# A minibinder against a glycoside hydrolase C-terminal domain

The target was a glycoside hydrolase family 97 C-terminal domain-containing protein from Bacteroides thetaiotaomicron, possibly just one domain of it.

Target sequence: MQTLFWYDKPSFYNNEPEITFFENLPTVFDDSTVLLGEPGKQVFMARRKKDDWFVGGITNNNGSNEIITLNFLEPDKTYLAIVYTDDENERTSTHVKCSSFLTDSSQQMKFKLKPSGGVAIHFVPVMRGERIKYKKYKGQWL

Starting binder, 70 residues: GEDEQEAVDNFLDDNLEAARKGARSARAELEGLTPGGVEKLLRAVDRREAREPSPAVARLRAILEELRRQ

Backbone model:
Amino acid sequence: MQTLFWYDKPSFYNNEPEITFFENLPTVFDDSTVLLGEPGKQVFMARRKKDDWFVGGITNNNGSNEIITLNFLEPDKTYLAIVYTDDENERTSTHVKCSSFLTDSSQQMKFKLKPSGGVAIHFVPVMRGERIKYKKYKGQWL
Amino acid sequence: GEDEQEAVDNFLDDNLEAARKGARSARAELEGLTPGGVEKLLRAVDRREAREPSPAVARLRAILEELRRQ
């Protein structure tokens, strides 16, 4: 998870869920902003390519609980948030869980970051009618 | 599954609320559904109508039946 924020790609990619995030990650972005950052503790950054947003977040060796505001998203649009988090219960070698939720710019997303852990999120605008396919984010800790 | 059912129910609730408020865009979103999406939503409408009949539910059903015939 830590490599998602740095754009470093490990030399050993497996059939892990986070590979999809990296495959969709552009090398050049149209916009960039810091969402949250306390020196020595954590940082979250959001970057845009066309209509998509990519968020990466990392924490220090103590871990932390973080809440990010999604006000960087375009108002009045619904997005699918494809979220990659650390989860000891996943059977993959990296222990990364992938989950998806409908969200929008008015919401806050909550993350429990493990020591030296991180999160990656790909926000994709949802097409007309496709909202029926996905459940909403309900404010749960991820 | 349970996530799919929750997604359909969320979609139904949003469209019923829009209909109650008289939003003109509700039909446009319904027109974006696939035939399978129309069928899934009609089943959710059946369940809702059995519990809580209302003019909004009846109107939504009429639109969905029209779309199914296309």
């Amino acid at each position: 998870m830590q490599t998602l924020f740095w754009y470093d790609k490990p030399s050993f990619y497996n059939n892990e869920p986070e590979i999809t995030f990296f495959e969709n990650l552009p090398t050049v972005f149209d916009d960039s902003t810091v969402l949250l950052g306390e020196p020595g503790k954590q940082v979250f950054m959001a970057r845009r390519k066309k209509d998509d947003w990519f968020v990466g977040g990392i924490t220090n060796n103590n871990g932390s609980n973080e809440i990010i505001t999604l006000n960087f998203l375009e108002p009045d649009k619904t997005y699918l948030a494809i979220v990659y988090t650390d989860d000891e219960n996943e059977r993959t070698s990296t222990h990364v869980k992938c989950s998806s939720f409908l969200t929008d710019s008015s919401q806050q997303m909550k993350f429990k970051l493990k020591p030296s852990g991180g999160v990656a999120i790909h926000f994709v605008p949802v097409m007309r009618g496709e909202r029926i396919k996905y459940k909403k984010y309900k404010g749960q800790w991820l | 599954g349970e996530d799919e059912q929750e997604a359909v129910d969320n979609f139904l609730d949003d469209n019923l609320e829009a209909a109650r408020k008289g939003a003109r865009s509700a039909r446009a979103e319904l027109e974006g559904l696939t035939p399978g999406g129309v069928e899934k939503l009609l089943r959710a409408v059946d369940r809702r109508e059995a519990r809580e009949p209302s003019p909004a539910v009846a109107r939504l059903r009429a639109i969905l039946e029209e779309l199914r015939r296309q």

The site lay near the end of the target chain: helical residues R128, G129, R131, I132 and K133, followed by loop residues Y134, K135, K136 and K138. Below, residues numbered from 128 upward belong to the target, and the others to the binder.

All structures and binding effects described here were predicted, and none was measured. Each variant was compared with its parent, the best design up to that point.

## The nonpolar side chains of helix 1

The first mutation, A7Y, replaced an alanine in binder helix 1 that rested against K133 and Y134. The variant ranked far lower, and no reliable bound structure emerged. A methyl group already reached the target here, so a tyrosine ring probably had too little room.

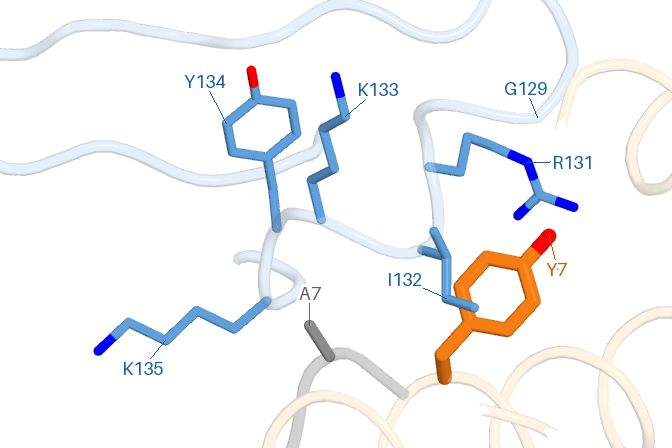
A7Y overlaid on the parent's pose near K133 and Y134, with the old side chain gray, the new one orange and target residues blue. Here and below, any dashes link polar atoms that lie close in one sampled model; the text goes by what most predictions agree on, which may be fewer bonds.

One turn along, F11 lay against R131 and I132. F11I was predicted to weaken binding greatly, leaving the binder's placement uncertain. Isoleucine kept the hydrophobic character but gave up a broad, flat ring, which can cover both a nonpolar side chain and the stem of an arginine.

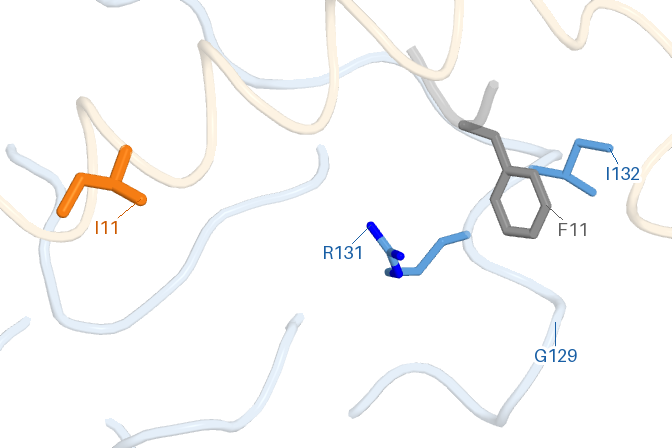
F11I overlaid on the parent's pose beside R131 and I132.

F11L exchanged the same ring, facing R131 and I132, for leucine. Predicted affinity decreased sharply, again without a dependable pose. Since leucine generally suits helices well, the likelier problem was its fit to the target.

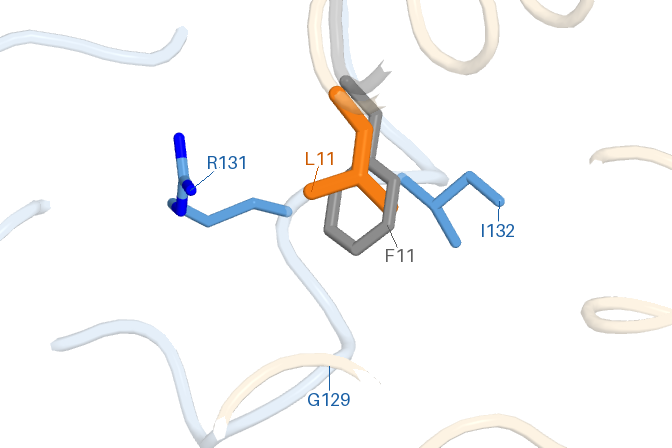
F11L overlaid on the parent's pose beside R131 and I132.

V8M lengthened a side chain that touched I132. By the score it was far inferior, and the complex could not be modelled with confidence. The longer methionine may have crowded I132.

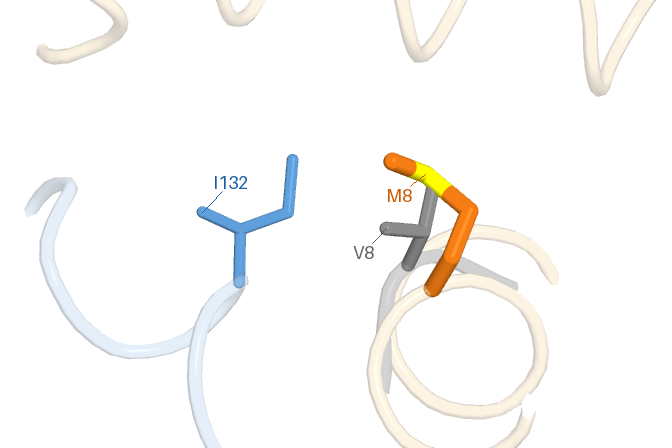
V8M with target residue I132.

## Positions around R131 and I132

In helix 3, G37 only grazed I132. G37D was predicted to improve binding and became the parent. The aspartate packed against I132 and formed a salt bridge with K133, while binder E6 lost its bridge to K138. The new side chain plausibly filled spare space and brought negative charge to a very basic site.

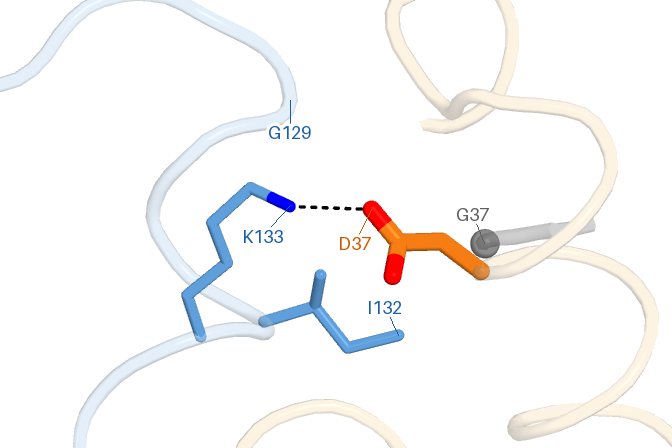
G37D near G129, I132 and K133.

D14N removed the charge from a helix 1 aspartate that formed salt bridges with R131 and K136. This variant ranked far below its parent and had no trustworthy pose. Asparagine is nearly the same size as aspartate, which pointed to the lost charge as the cause. Comparing such near twins helps separate electrostatics from shape.

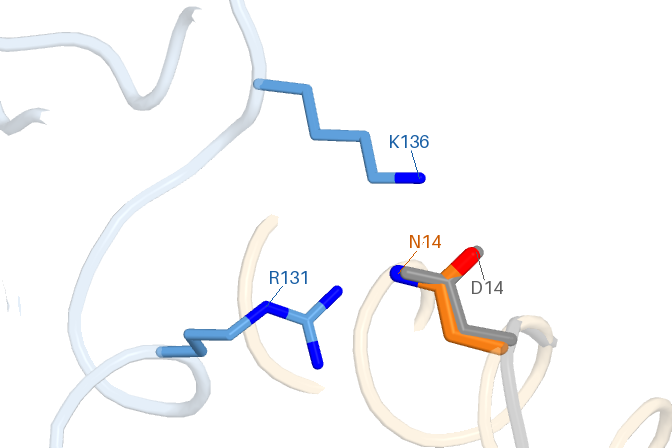
D14N overlaid on the parent's pose with R131 and K136.

## Helix 1 along the target's loop

A7P put proline in place of the alanine against K133 and Y134. It was predicted to impair binding. Proline kept those partners and reached K135, and binder E29 gained packing with R128, but D3 and E6 lost their contacts with K135, including the D3 salt bridge. Proline has no backbone NH to donate and may have disturbed the start of the helix.

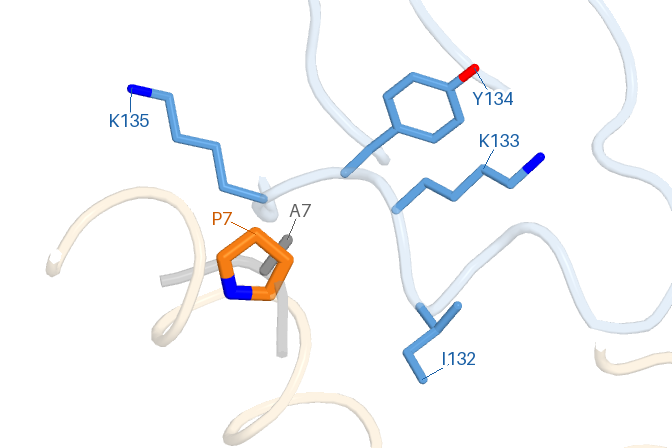
A7P among I132, K133, Y134 and K135.

Q5R changed a helix 1 glutamine with no persistent target contact. The ranking stayed about level. Arginine made no lasting contact either, so its positive charge was presumably too far from the basic site to matter.

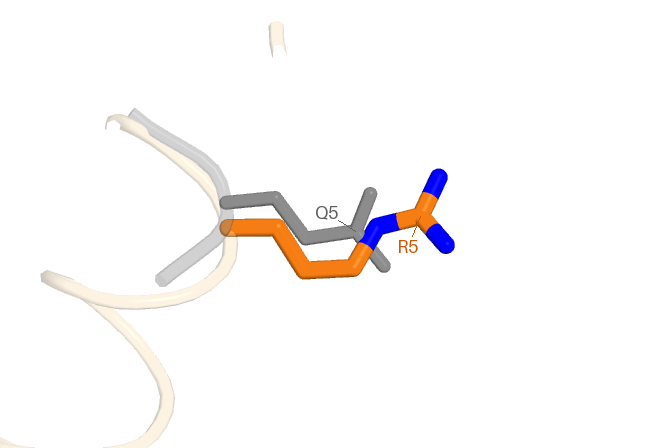
Q5R, with no target residue close enough to draw.

N10 packed against K136 and hydrogen-bonded to its backbone. With N10E, predicted affinity was essentially unchanged, and the parent was retained. Glutamate preserved both interactions and added a salt bridge to K138. E6 also regained its bridge to K138, while A7 lost contact with K133. That loss, or the cost of ordering a long side chain, may have offset the added attraction.

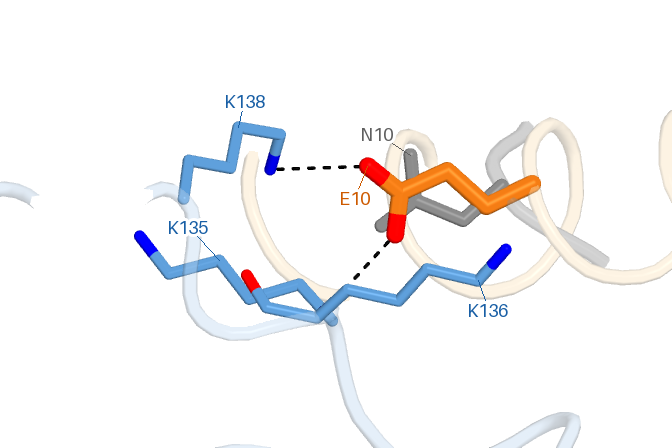
N10E beside K135, K136 and K138.

A7W brought the largest side chain to the position facing K133 and Y134. The variant ranked much lower, with no credible bound arrangement. As with tyrosine, the ring probably kept the helix from settling against the target.

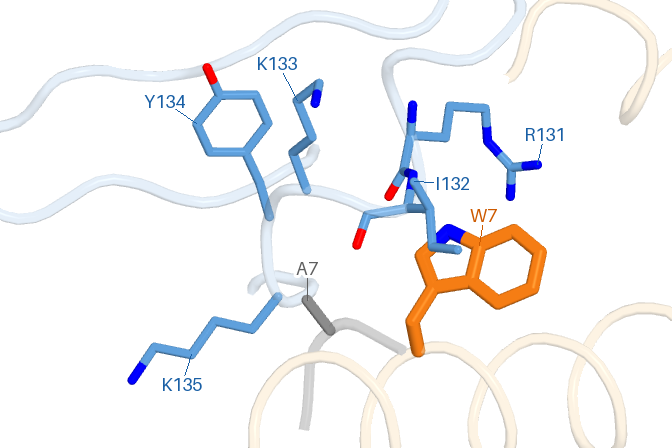
A7W overlaid on the parent's pose near I132, K133, Y134 and K135.

D14E lengthened the acid that paired with R131 and K136. It was inferior by the score, even though glutamate made both salt bridges and added packing against K136. The extra methylene may have made the geometry less favorable. Together with D14N, this suggested that both charge and length mattered here.

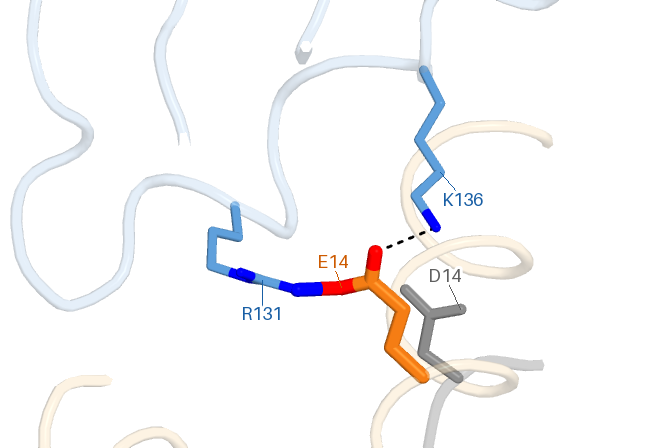
D14E with R131 and K136.

N10F substituted an aromatic ring for the amide bonded to the K136 backbone. A large decrease in affinity was predicted, and the pose became unreliable. Phenylalanine's side chain cannot make that hydrogen bond, and it placed nonpolar bulk among lysines.

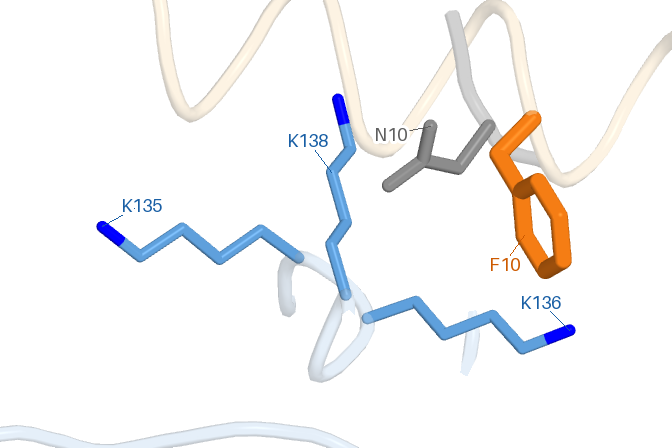
N10F beside K135, K136 and K138.

N10V tested a smaller side chain in place of the same asparagine against K136. It was predicted to impair binding severely and yielded no convincing complex. With small and large hydrophobic residues faring alike, the missing polar group seemed a better explanation than size.

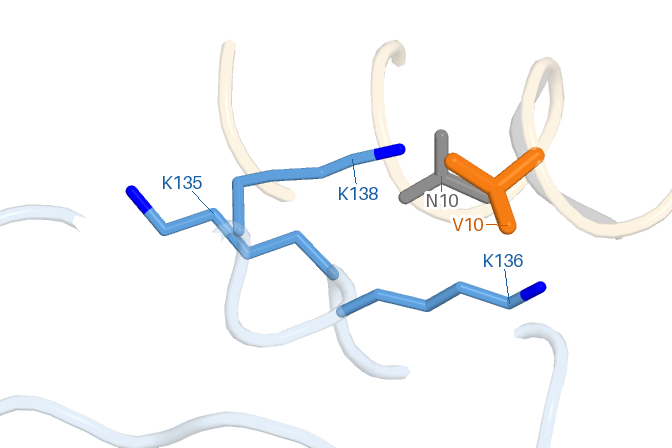
N10V overlaid on the parent's pose near K135, K136 and K138.

N10D turned that K136-bound amide into a carboxylate. The variant ranked higher and was carried forward. Aspartate kept the packing and backbone hydrogen bond with K136 and gained a salt bridge to K138, and the E6 bridge to K138 returned. Unlike glutamate, it left A7 in contact with K133. Adding charge at asparagine's length probably allowed the attraction without disturbing the fit.

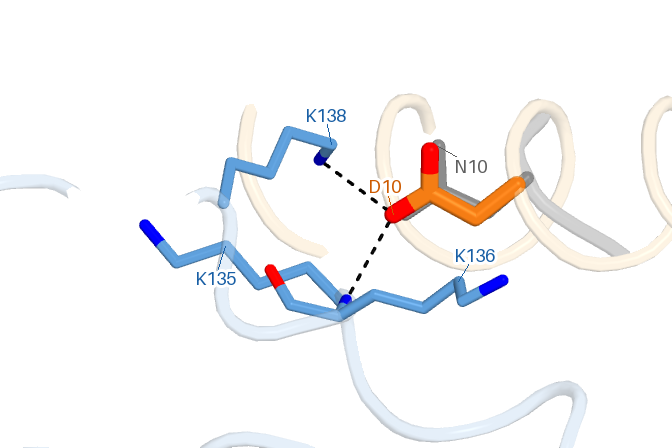
N10D beside K135, K136 and K138.

## The target's helical stretch and its surroundings

D37V replaced the helix 3 aspartate, which in this parent packed against I132 but no longer showed a bridge to K133. Predicted affinity decreased steeply, and no pose could be trusted. A hydrophobic residue might seem a natural neighbor for isoleucine, but valine removed a charge near K133, and its branched shape may have fitted poorly.

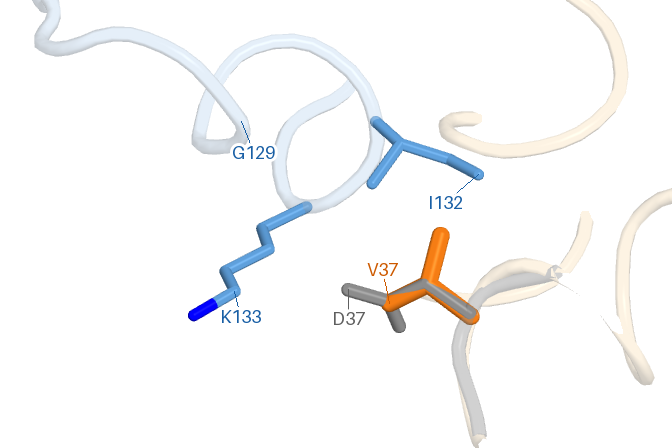
D37V overlaid on the parent's pose near G129, I132 and K133.

A7V modestly enlarged the alanine lying on K133 and Y134. The result was far inferior by the score. Valine additionally touched I132 and K135, and E29 gained a salt bridge to R128, but D3 and E6 lost hold of K135, just as with proline. Even a little extra bulk apparently displaced the start of helix 1, so more contacts at one residue came at a cost to its neighbors.

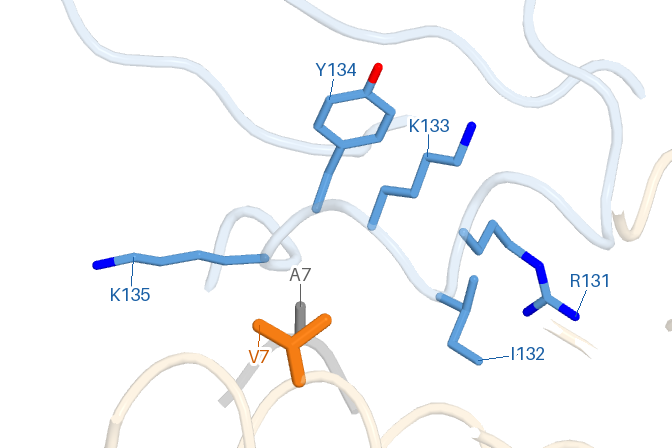
A7V among R131, I132, K133, Y134 and K135.

N15A altered a helix 1 asparagine that made no sustained contact with the target. It was predicted to strengthen binding and became the new parent. Alanine made no steady contact either, but E29 in helix 2 gained a salt bridge to R128 and a backbone hydrogen bond to R131, while V8 lost contact with I132. The effect was presumably indirect: alanine favors helices more than asparagine does, and may have steadied the fold or adjusted its packing.

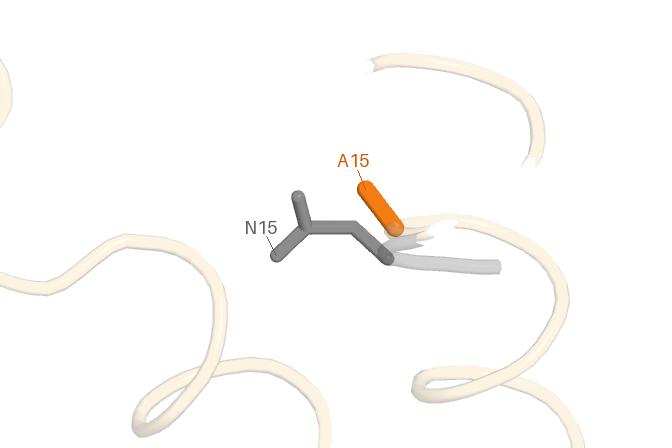
N15A, with no target residue close enough to draw.

F11V shortened the side chain covering R131 and I132. This variant ranked lower. Valine still touched both residues, and the V8 contact with I132 and the D14 bridge to R131, both absent in this parent, reappeared. All the aliphatic replacements lost ground, consistent with a preference for the ring's broad surface. The contacts did not explain why valine suffered less than isoleucine or leucine, though it was tested in a different parent.

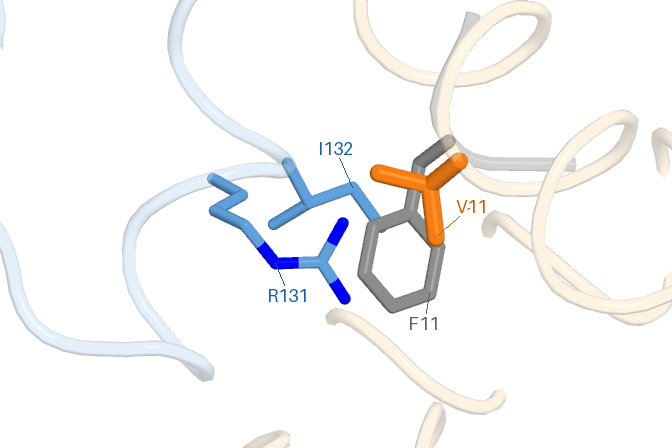
F11V beside R131 and I132.

E31D shortened an acid in a binder loop that only brushed R128 and G129. Predicted binding was much the same, so the parent stood. Aspartate remained equally peripheral, which probably made length unimportant here.

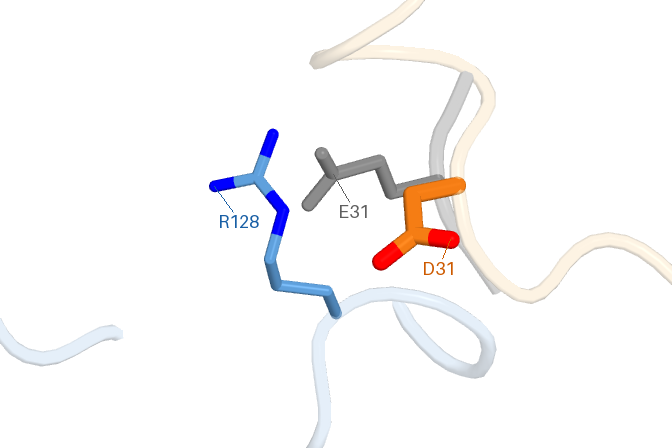
E31D near R128.

## The assembled interface

The best design carried N10D/N15A/G37D. It ranked far higher than the start, and its interface was predicted with confidence.

Final sequence: GEDEQEAVDDFLDDALEAARKGARSARAELEGLTPGDVEKLLRAVDRREAREPSPAVARLRAILEELRRQ

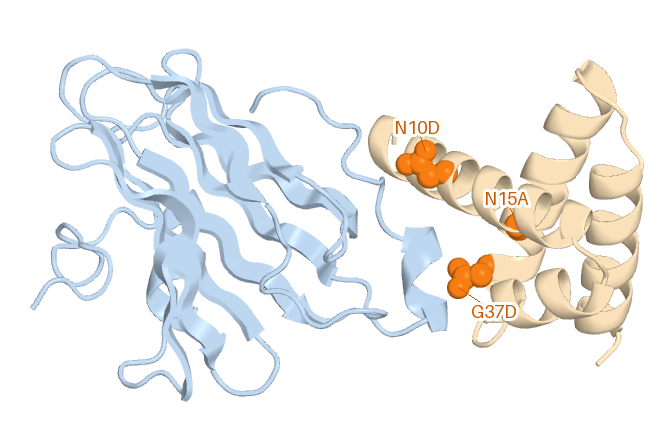
The final complex, with the target pale blue, the binder pale orange and side chains that differ from the start as orange spheres.

The predictions favored a binder that met this basic site with well-placed acids around a snug nonpolar center. Along the target's loop, D3 paired with K135, E6 and D10 with K138, and D14 with K136, while D10 also bonded to the K136 backbone. At positions 10 and 14, aspartate was preferred to both asparagine and glutamate.

In the center, the predictions favored alanine at position 7 against K133 and Y134, and phenylalanine at 11 over R131 and I132. L33 and an aspartate at 37 also packed around I132. From helix 2, E29 paired with R128 and R131, and A28 made a backbone hydrogen bond to R128, though positions 3, 6, 28, 29 and 33 were never varied. Away from direct contact, alanine was favored at 15, and positions 5 and 31 tolerated the changes tried.

The changes to avoid, by these predictions, were larger residues or proline at 7, methionine at 8, hydrophobic residues at 10, aliphatic replacements at 11, loss of charge or added length at 14, and valine at 37.